# Side-chain changes in a nanobody directed at an Arm DNA-binding domain

The starting design was a 124-residue nanobody (VHH) that could not be placed with confidence on its target, an Arm DNA-binding domain-containing protein from Tenacibaculum maritimum. All structures and all changes in binding described here came from computation, not from measurement.

Target sequence: MQGKIFLNTREGQQLKNGAYPLICELTGNGKQKSFSLKMKFLDEEWNYEKQEPKKDKAKILIVRRKKSLLDNLLIKSIDDPKITDHSHLL

Starting nanobody: QVQLVESVGGLVQPGDSLRLSCAASGPTFYRLTLAWFRQVPGKEREFVSHIEYDGSANYADSVEGRFTISRDSAKRTVYLQMNTLAPEDTAAYYCAANPYHGFNLRQPELYDSWGQGTLVTVSS

Predicted structure:
Amino acid sequence: MQGKIFLNTREGQQLKNGAYPLICELTGNGKQKSFSLKMKFLDEEWNYEKQEPKKDKAKILIVRRKKSLLDNLLIKSIDDPKITDHSHLL
Amino acid sequence: QVQLVESVGGLVQPGDSLRLSCAASGPTFYRLTLAWFRQVPGKEREFVSHIEYDGSANYADSVEGRFTISRDSAKRTVYLQMNTLAPEDTAAYYCAANPYHGFNLRQPELYDSWGQGTLVTVSS
Repeated sequence: MQGKIFLNTREGQQLKNGAYPLICELTGNGKQKSFSLKMKFLDEEWNYEKQEPKKDKAKILIVRRKKSLLDNLLIKSIDDPKITDHSHLL
Repeated sequence: QVQLVESVGGLVQPGDSLRLSCAASGPTFYRLTLAWFRQVPGKEREFVSHIEYDGSANYADSVEGRFTISRDSAKRTVYLQMNTLAPEDTAAYYCAANPYHGFNLRQPELYDSWGQGTLVTVSS
């Protein structure tokens, strides 16, 4: 299983306030899941190179924690491919 | 929207090198995934390489080790350095851009913007 966390800037995904939703995509066993991490950022608030917020320290730490939780999920999926519970990312 | 313009390609000999560039217009270069595809007449477009805005690069097996993709944010340009060219590399090369950063970036359907293409011919 593979996973990515990123700001969804695809055309049509911009929210009413101009922000973009933070999403997680998981892929494996011929399946793909995509879900919101319940955060949103304006284009100018997001560091695309690091894939995290530019300035808000609290939000930076939250995003880094979600990345760590994703990494743990991916590691567990190596040992048991049926593990797909992503509730901790929400 | 992004407009993409590739450099002039060329006619080269086997073993030669050639560098393609693709200039991107518009304000969103910093968040694009950029890619090179190629097409031989009568065949579908084939993935060559992509580079994401964090610098992560990916290559088709047929070009890995010989081709290098890079980007220059100040010049809003993506490059394809092609070394050790062979007749099998003869194709029209296309620059492409995708504002989405997910999986399956090797599929041409995920790219919203395309250059006009440039011909690279490696003599046999």

Residues are numbered sequentially along each chain, without an antibody numbering scheme. Each variant was made from, and compared with, the best design up to that point, called the template.

## CDR3 and the loops beside it

Relative to the starting design, L110Q made the predicted interaction neither stronger nor weaker. It replaced a hydrophobic CDR3 side chain with a polar amide, but the binder still had no well-defined position, so no contacts could be compared. The change was dropped.

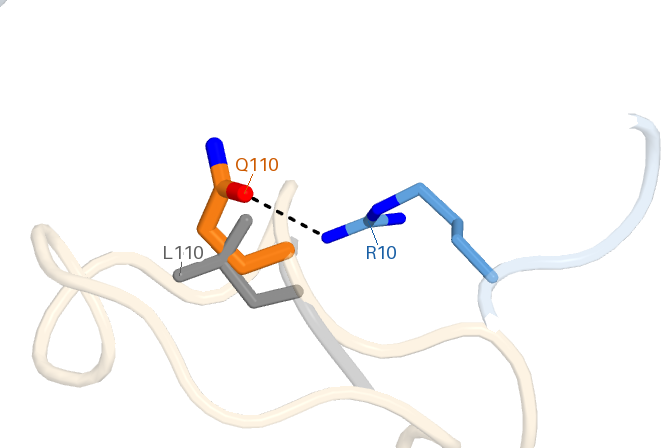
L110Q near target R10, with the old side chain in gray, the new one in orange and target residues in blue. In every panel, a dashed line is a polar contact in that particular model; only those that persist from model to model count as bonds in the text.

The Y30H/Y53S change increased the binder's predicted affinity, and a confident pose emerged. In CDR1, H30 hydrogen-bonded to the target's helical residue D43 and lay against its loop residue Y48. In CDR2, S53 also touched Y48 and hydrogen-bonded to its backbone. Smaller polar side chains may have fitted around that ring more easily than two tyrosines, although neither change was tested alone. This variant became the template.

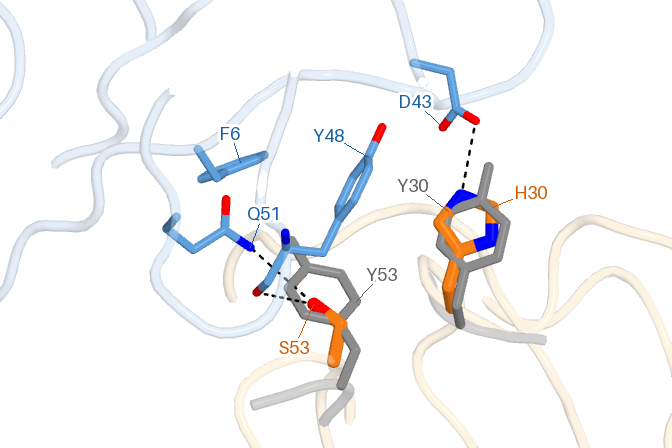
Y30H and Y53S with target F6, D43, Y48 and Q51.

With D54G/F103W, the binder was predicted to hold the target far more loosely, and its placement became uncertain. In the template, D54 of CDR2 rested against target E49. F103 of CDR3 covered a patch of target strands formed by Q2, G3, K4, E25 and T27, and its backbone hydrogen-bonded to E25. The larger indole may have fitted that patch poorly, but the glycine, which removed a side chain and made CDR2 more flexible, could also have been responsible.

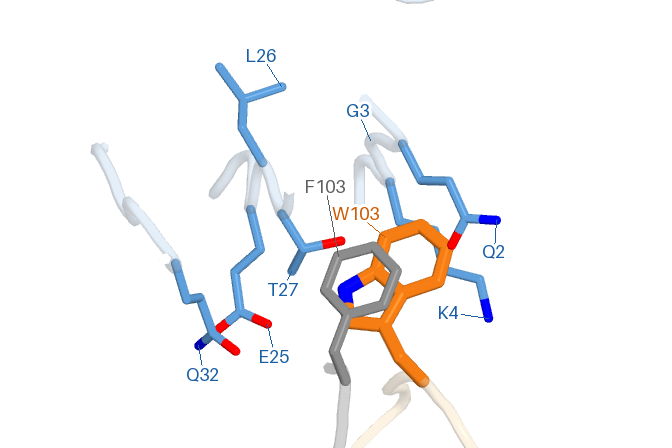
F103W beside target Q2, G3, K4, E25, T27 and Q32.

The H30K/G102Y variant looked, in the prediction, like neither a better nor a worse binder than the template. K30 formed a salt bridge with target D43 and still touched Y48. In CDR3, Y102 leaned on target K4 and F6, whereas the glycine had made a backbone hydrogen bond to K4. Elsewhere, binder R31 and P99 lost hydrogen bonds to target Y20 and T9, respectively, and binder Y100 lost contact with F6. Gains and losses apparently cancelled, and the template was kept.

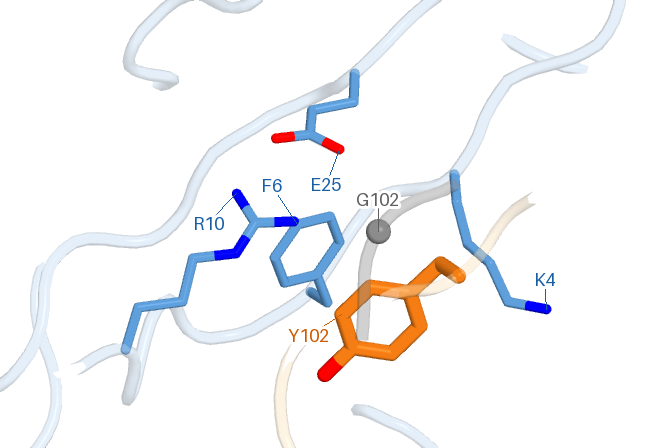
G102Y with target K4, F6, R10 and E25.

## Contacts with the target's loops and strands

R31G/Y100D gave a large predicted loss in affinity and left no reliable pose. R31 of CDR1 had formed a salt bridge with target D43, hydrogen-bonded to Y20 and lain against T9, D43 and Y48. Y100 of CDR3 had rested on target F6 and R10 and hydrogen-bonded to E25. Glycine could replace none of the arginine's side-chain contacts, while aspartate removed a ring and would have brought negative charge toward E25. Either could explain the loss.

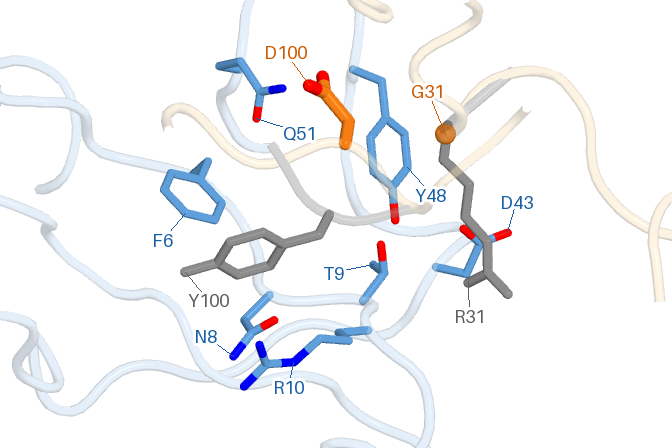
R31G and Y100D laid onto the template's pose, with target F6, T9, R10, D43 and Y48.

For the binder carrying E52S/L105S, predicted association was strongly disfavored relative to the template, and the pose was no longer well defined. E52 of CDR2 had formed a salt bridge with target K4, which L105 of CDR3 only grazed. Both serines were shorter, so they may have withdrawn support from around the lysine or altered the binder's own loops. Their effects could not be separated.

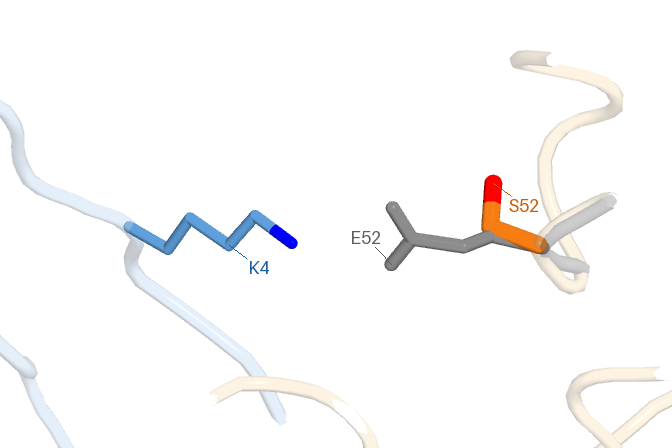
E52S laid onto the template's pose, with target K4.

Relative to the template, H101G made the predicted interaction weaker and the placement unreliable. In CDR3, H101 had lain against target F6 and made a backbone hydrogen bond to K4. Glycine retained the backbone atoms for that bond, so the likely costs were the missing side chain against F6 and a more flexible loop.

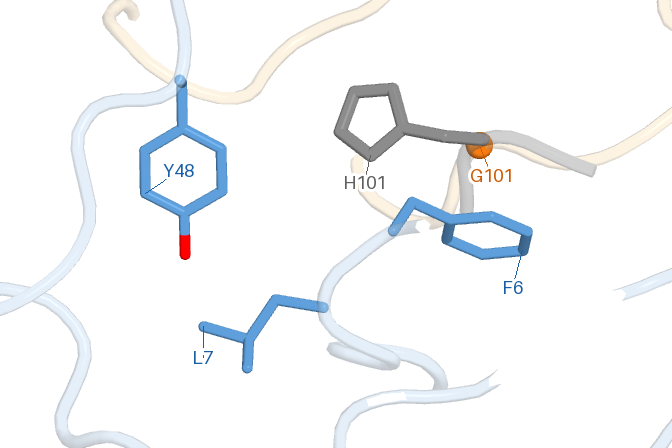
H101G with target F6, L7 and Y48.

The S53F/Y100I change decreased predicted affinity, again without a dependable pose. Phenylalanine could not replace the serine hydroxyl near the backbone of target Y48, and it restored a bulky ring like that of the starting design. Isoleucine offered neither the flat surface that Y100 had presented to target F6 and R10 nor a hydroxyl for E25. Both changes plausibly contributed.

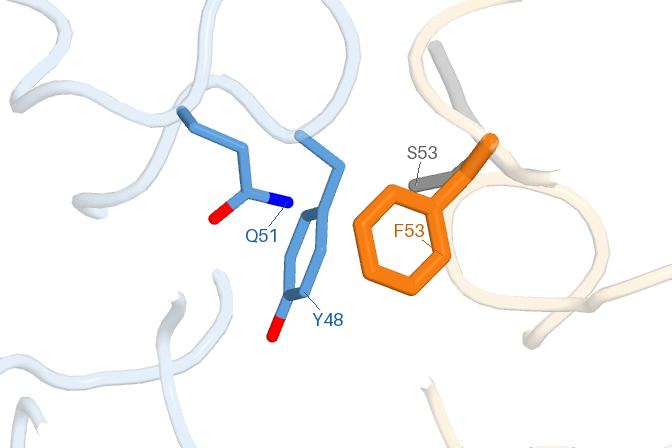
S53F beside target Y48 and Q51.

With S53D/F103Q, the binder was expected to bind much more loosely and could not be positioned with confidence. Aspartate, unlike serine, normally cannot donate a side-chain hydrogen bond, which may have mattered beside the backbone of target Y48. Glutamine removed the hydrophobic ring that had covered the strand patch. The template was again retained.

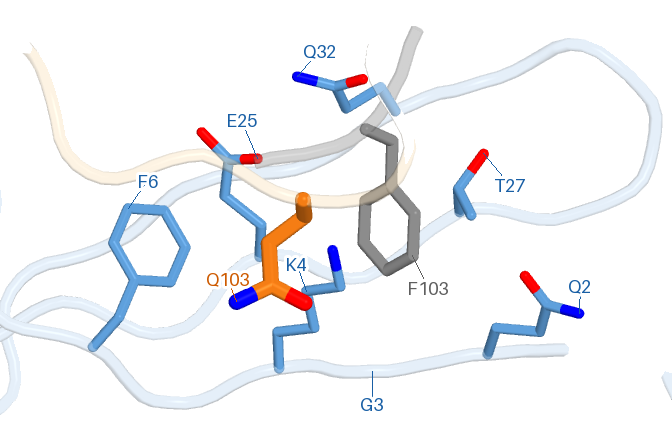
F103Q laid onto the template's pose, with target Q2, G3, K4, E25 and T27.

The R31T variant looked like a far worse binder than the template in the model, with no settled pose. As a single change, it isolated the importance of the arginine. Threonine is short and uncharged, so it could not form the salt bridge with target D43 and was unlikely to span T9, Y20 and Y48. Position 31 appeared to need reach, positive charge or both.

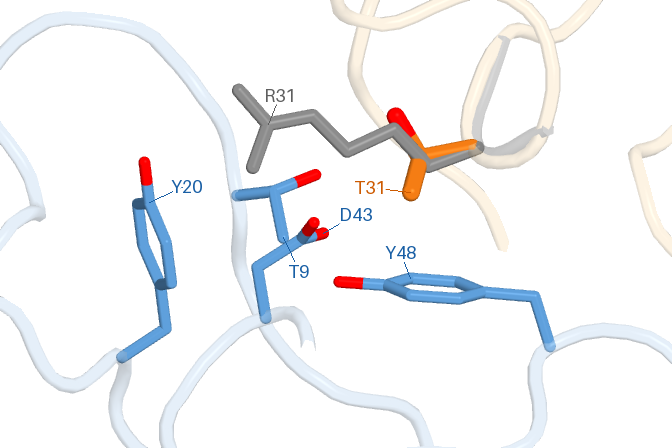
R31T laid onto the template's pose, with target T9, Y20, D43 and Y48.

## Around target K4 and the strand surface

E52Y gave a predicted gain in affinity. The salt bridge with target K4 disappeared, Y52 only brushed that lysine, and binder G102 lost its backbone hydrogen bond to it. However, binder H30 now lay against target D43, P99 gained a backbone-to-backbone hydrogen bond with R10, and Y100 reached N8. The benefit therefore seemed indirect, perhaps a slight resettling of the loops, and the salt bridge was evidently dispensable. This variant became the template.

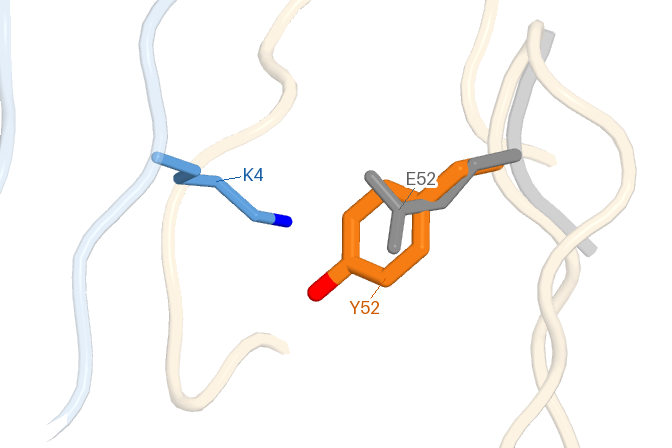
E52Y beside target K4.

For the binder carrying Y100F/F103Y, computed association was heavily disfavored, and the pose became uncertain. The changes in effect moved a hydroxyl from one CDR3 ring to another. F100 could still, in principle, cover target F6, N8 and R10, but could not hydrogen-bond to E25. Y103 brought extra size and polarity to the strand patch. The missing bond was a plausible cause, though it was not isolated.

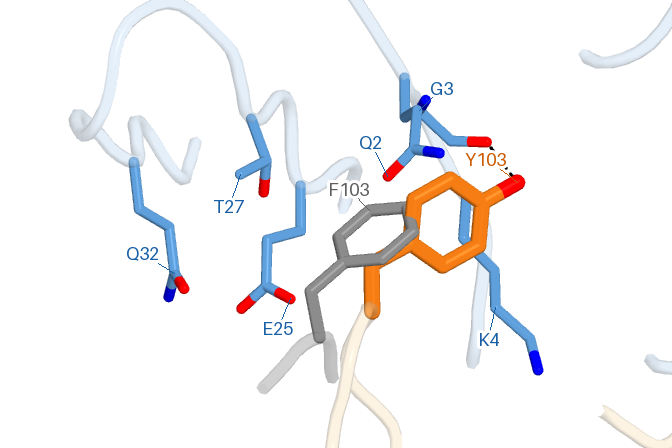
F103Y with target Q2, G3, K4, E25, T27 and Q32.

Relative to the template, F103L made the predicted interaction weaker, although the pose held. L103 kept the backbone hydrogen bond to target E25 and still touched Q2, G3, K4 and T27, but no longer packed against E25. Binder Y52 settled onto K4, while R31 lost its packing against D43 and P99 lost both its packing against T9 and its backbone bond with R10. Hydrophobicity alone seemed insufficient at position 103, where the flat ring covered more of the patch.

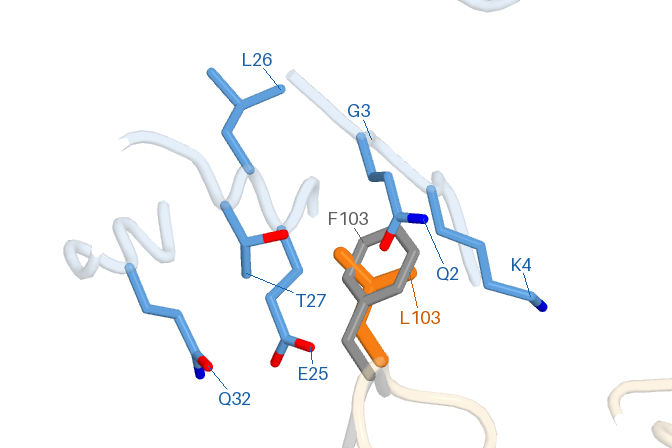
F103L with target Q2, G3, K4, E25 and T27.

The Y52S/Y100R change sharply decreased predicted affinity, and no trustworthy pose remained. Y52 had made only marginal contact with target K4, so its direct contacts explained little. Arginine at position 100 might have paired with target E25, but it gave up the ring against F6 and would have placed positive charge near R10.

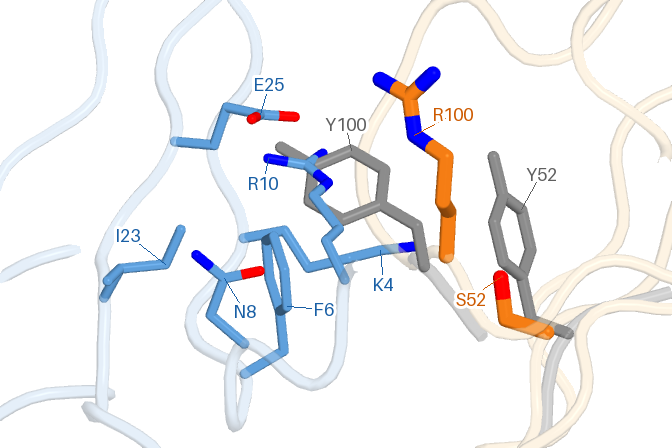
Y52S and Y100R with target K4, F6, N8, R10 and E25.

With Y52S/F103W, the binder was modelled as binding far more loosely and lacked a stable placement. It lost both the tyrosine near target K4 and the phenylalanine on the strand patch. Serine at 52 and tryptophan at 103 had each accompanied large predicted losses before, but always with a second change, so neither could be singled out.

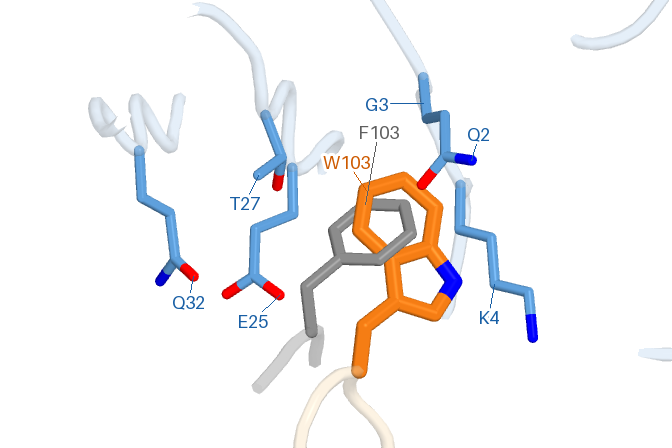
F103W against target Q2, G3, K4, E25, T27 and Q32.

## CDR3 along target residues 2 to 11

The P99D/H101Q variant looked like a far better binder than the template in the prediction. Like the proline, D99 lay against target T9 and kept the backbone-to-backbone bond with R10, but it now hydrogen-bonded to T9 through its side chain, where proline had used its backbone. Q101 preserved the backbone bond to K4 and the contact with F6, showing that a ring was not required there.

Binder H30 no longer packed against target D43, and a close approach of like charges between binder D112 and target E11 disappeared. The new polar contact and the relief of repulsion may both have helped, but these modest differences did not fully explain so large a gain, and neither change was tested alone. This variant became the template.

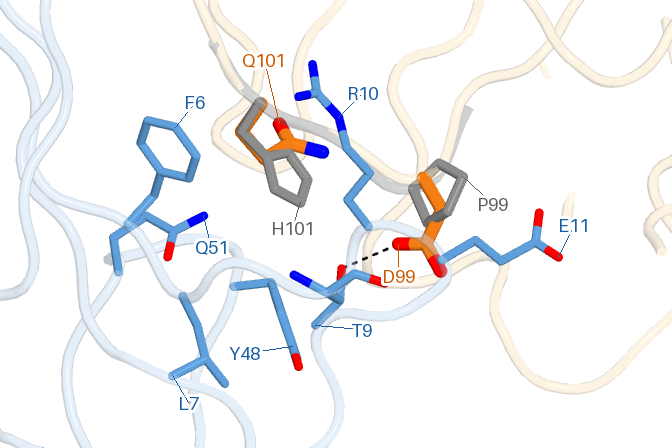
P99D and H101Q with target F6, T9, R10, E11 and Y48.

D99Y/F103Y gave a predicted loss in affinity and was not carried forward. Y99 only skimmed target T9 and R10, losing the hydrogen bonds to both. Y103 kept the phenylalanine's contacts and added a hydrogen bond to the backbone of target G3, while binder Y100 gained packing against E25. The loss therefore more likely arose at position 99. Because the strand patch accommodated tyrosine here, the earlier Y100F/F103Y result may have owed more to Y100F, although the templates differed.

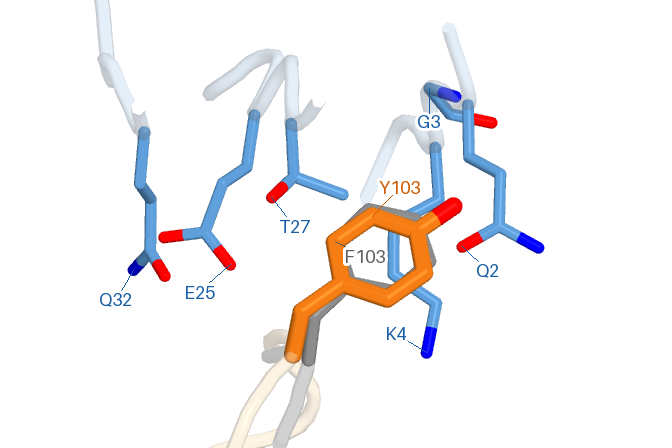
F103Y over target Q2, G3, K4, E25, T27 and Q32.

## The assembled interface

The best design overall carried Y30H/E52Y/Y53S/P99D/H101Q. It had a confident pose and was predicted to bind far better than the starting design.

Final nanobody: QVQLVESVGGLVQPGDSLRLSCAASGPTFHRLTLAWFRQVPGKEREFVSHIYSDGSANYADSVEGRFTISRDSAKRTVYLQMNTLAPEDTAAYYCAANDYQGFNLRQPELYDSWGQGTLVTVSS

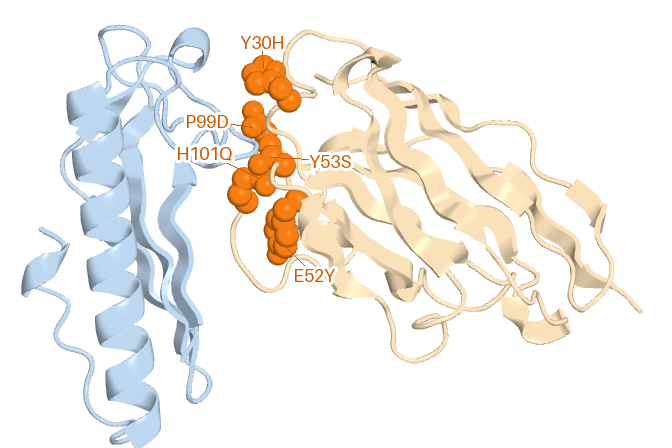
The whole final complex, with the target in pale blue, the binder in pale orange and side chains that differ from the start as orange spheres.

The predictions favored a CDR3 that followed the target's N-terminal strand and adjoining loop through backbone hydrogen bonds to K4 and R10. They favored a short hydrogen-bonding side chain, D99, at target T9, and a tyrosine, Y100, with its ring against F6, N8 and R10 and its hydroxyl at E25. Position 101 was best served by a side chain able to rest on F6, here glutamine. F103 supplied a flat ring for the patch formed by Q2, G3, K4, E25 and T27, and neighboring N104 hydrogen-bonded to target Q32.

Around target D43 and Y48, the predictions favored the long, positive R31 together with polar H30 and small S53, which hydrogen-bonded to both the Y48 backbone and Q51. Binder D54 rested against target E49. Tyrosine was preferred to glutamate at position 52 despite little direct contact.

The clearest changes to avoid, on these predictions, were shortening R31, removing the side chain at 101 and replacing the ring at 103 with leucine. Paired changes also argued, less directly, against any tested replacement of Y100, serine at 52, bulk or negative charge at 53, a large ring at 99, and tryptophan or glutamine at 103.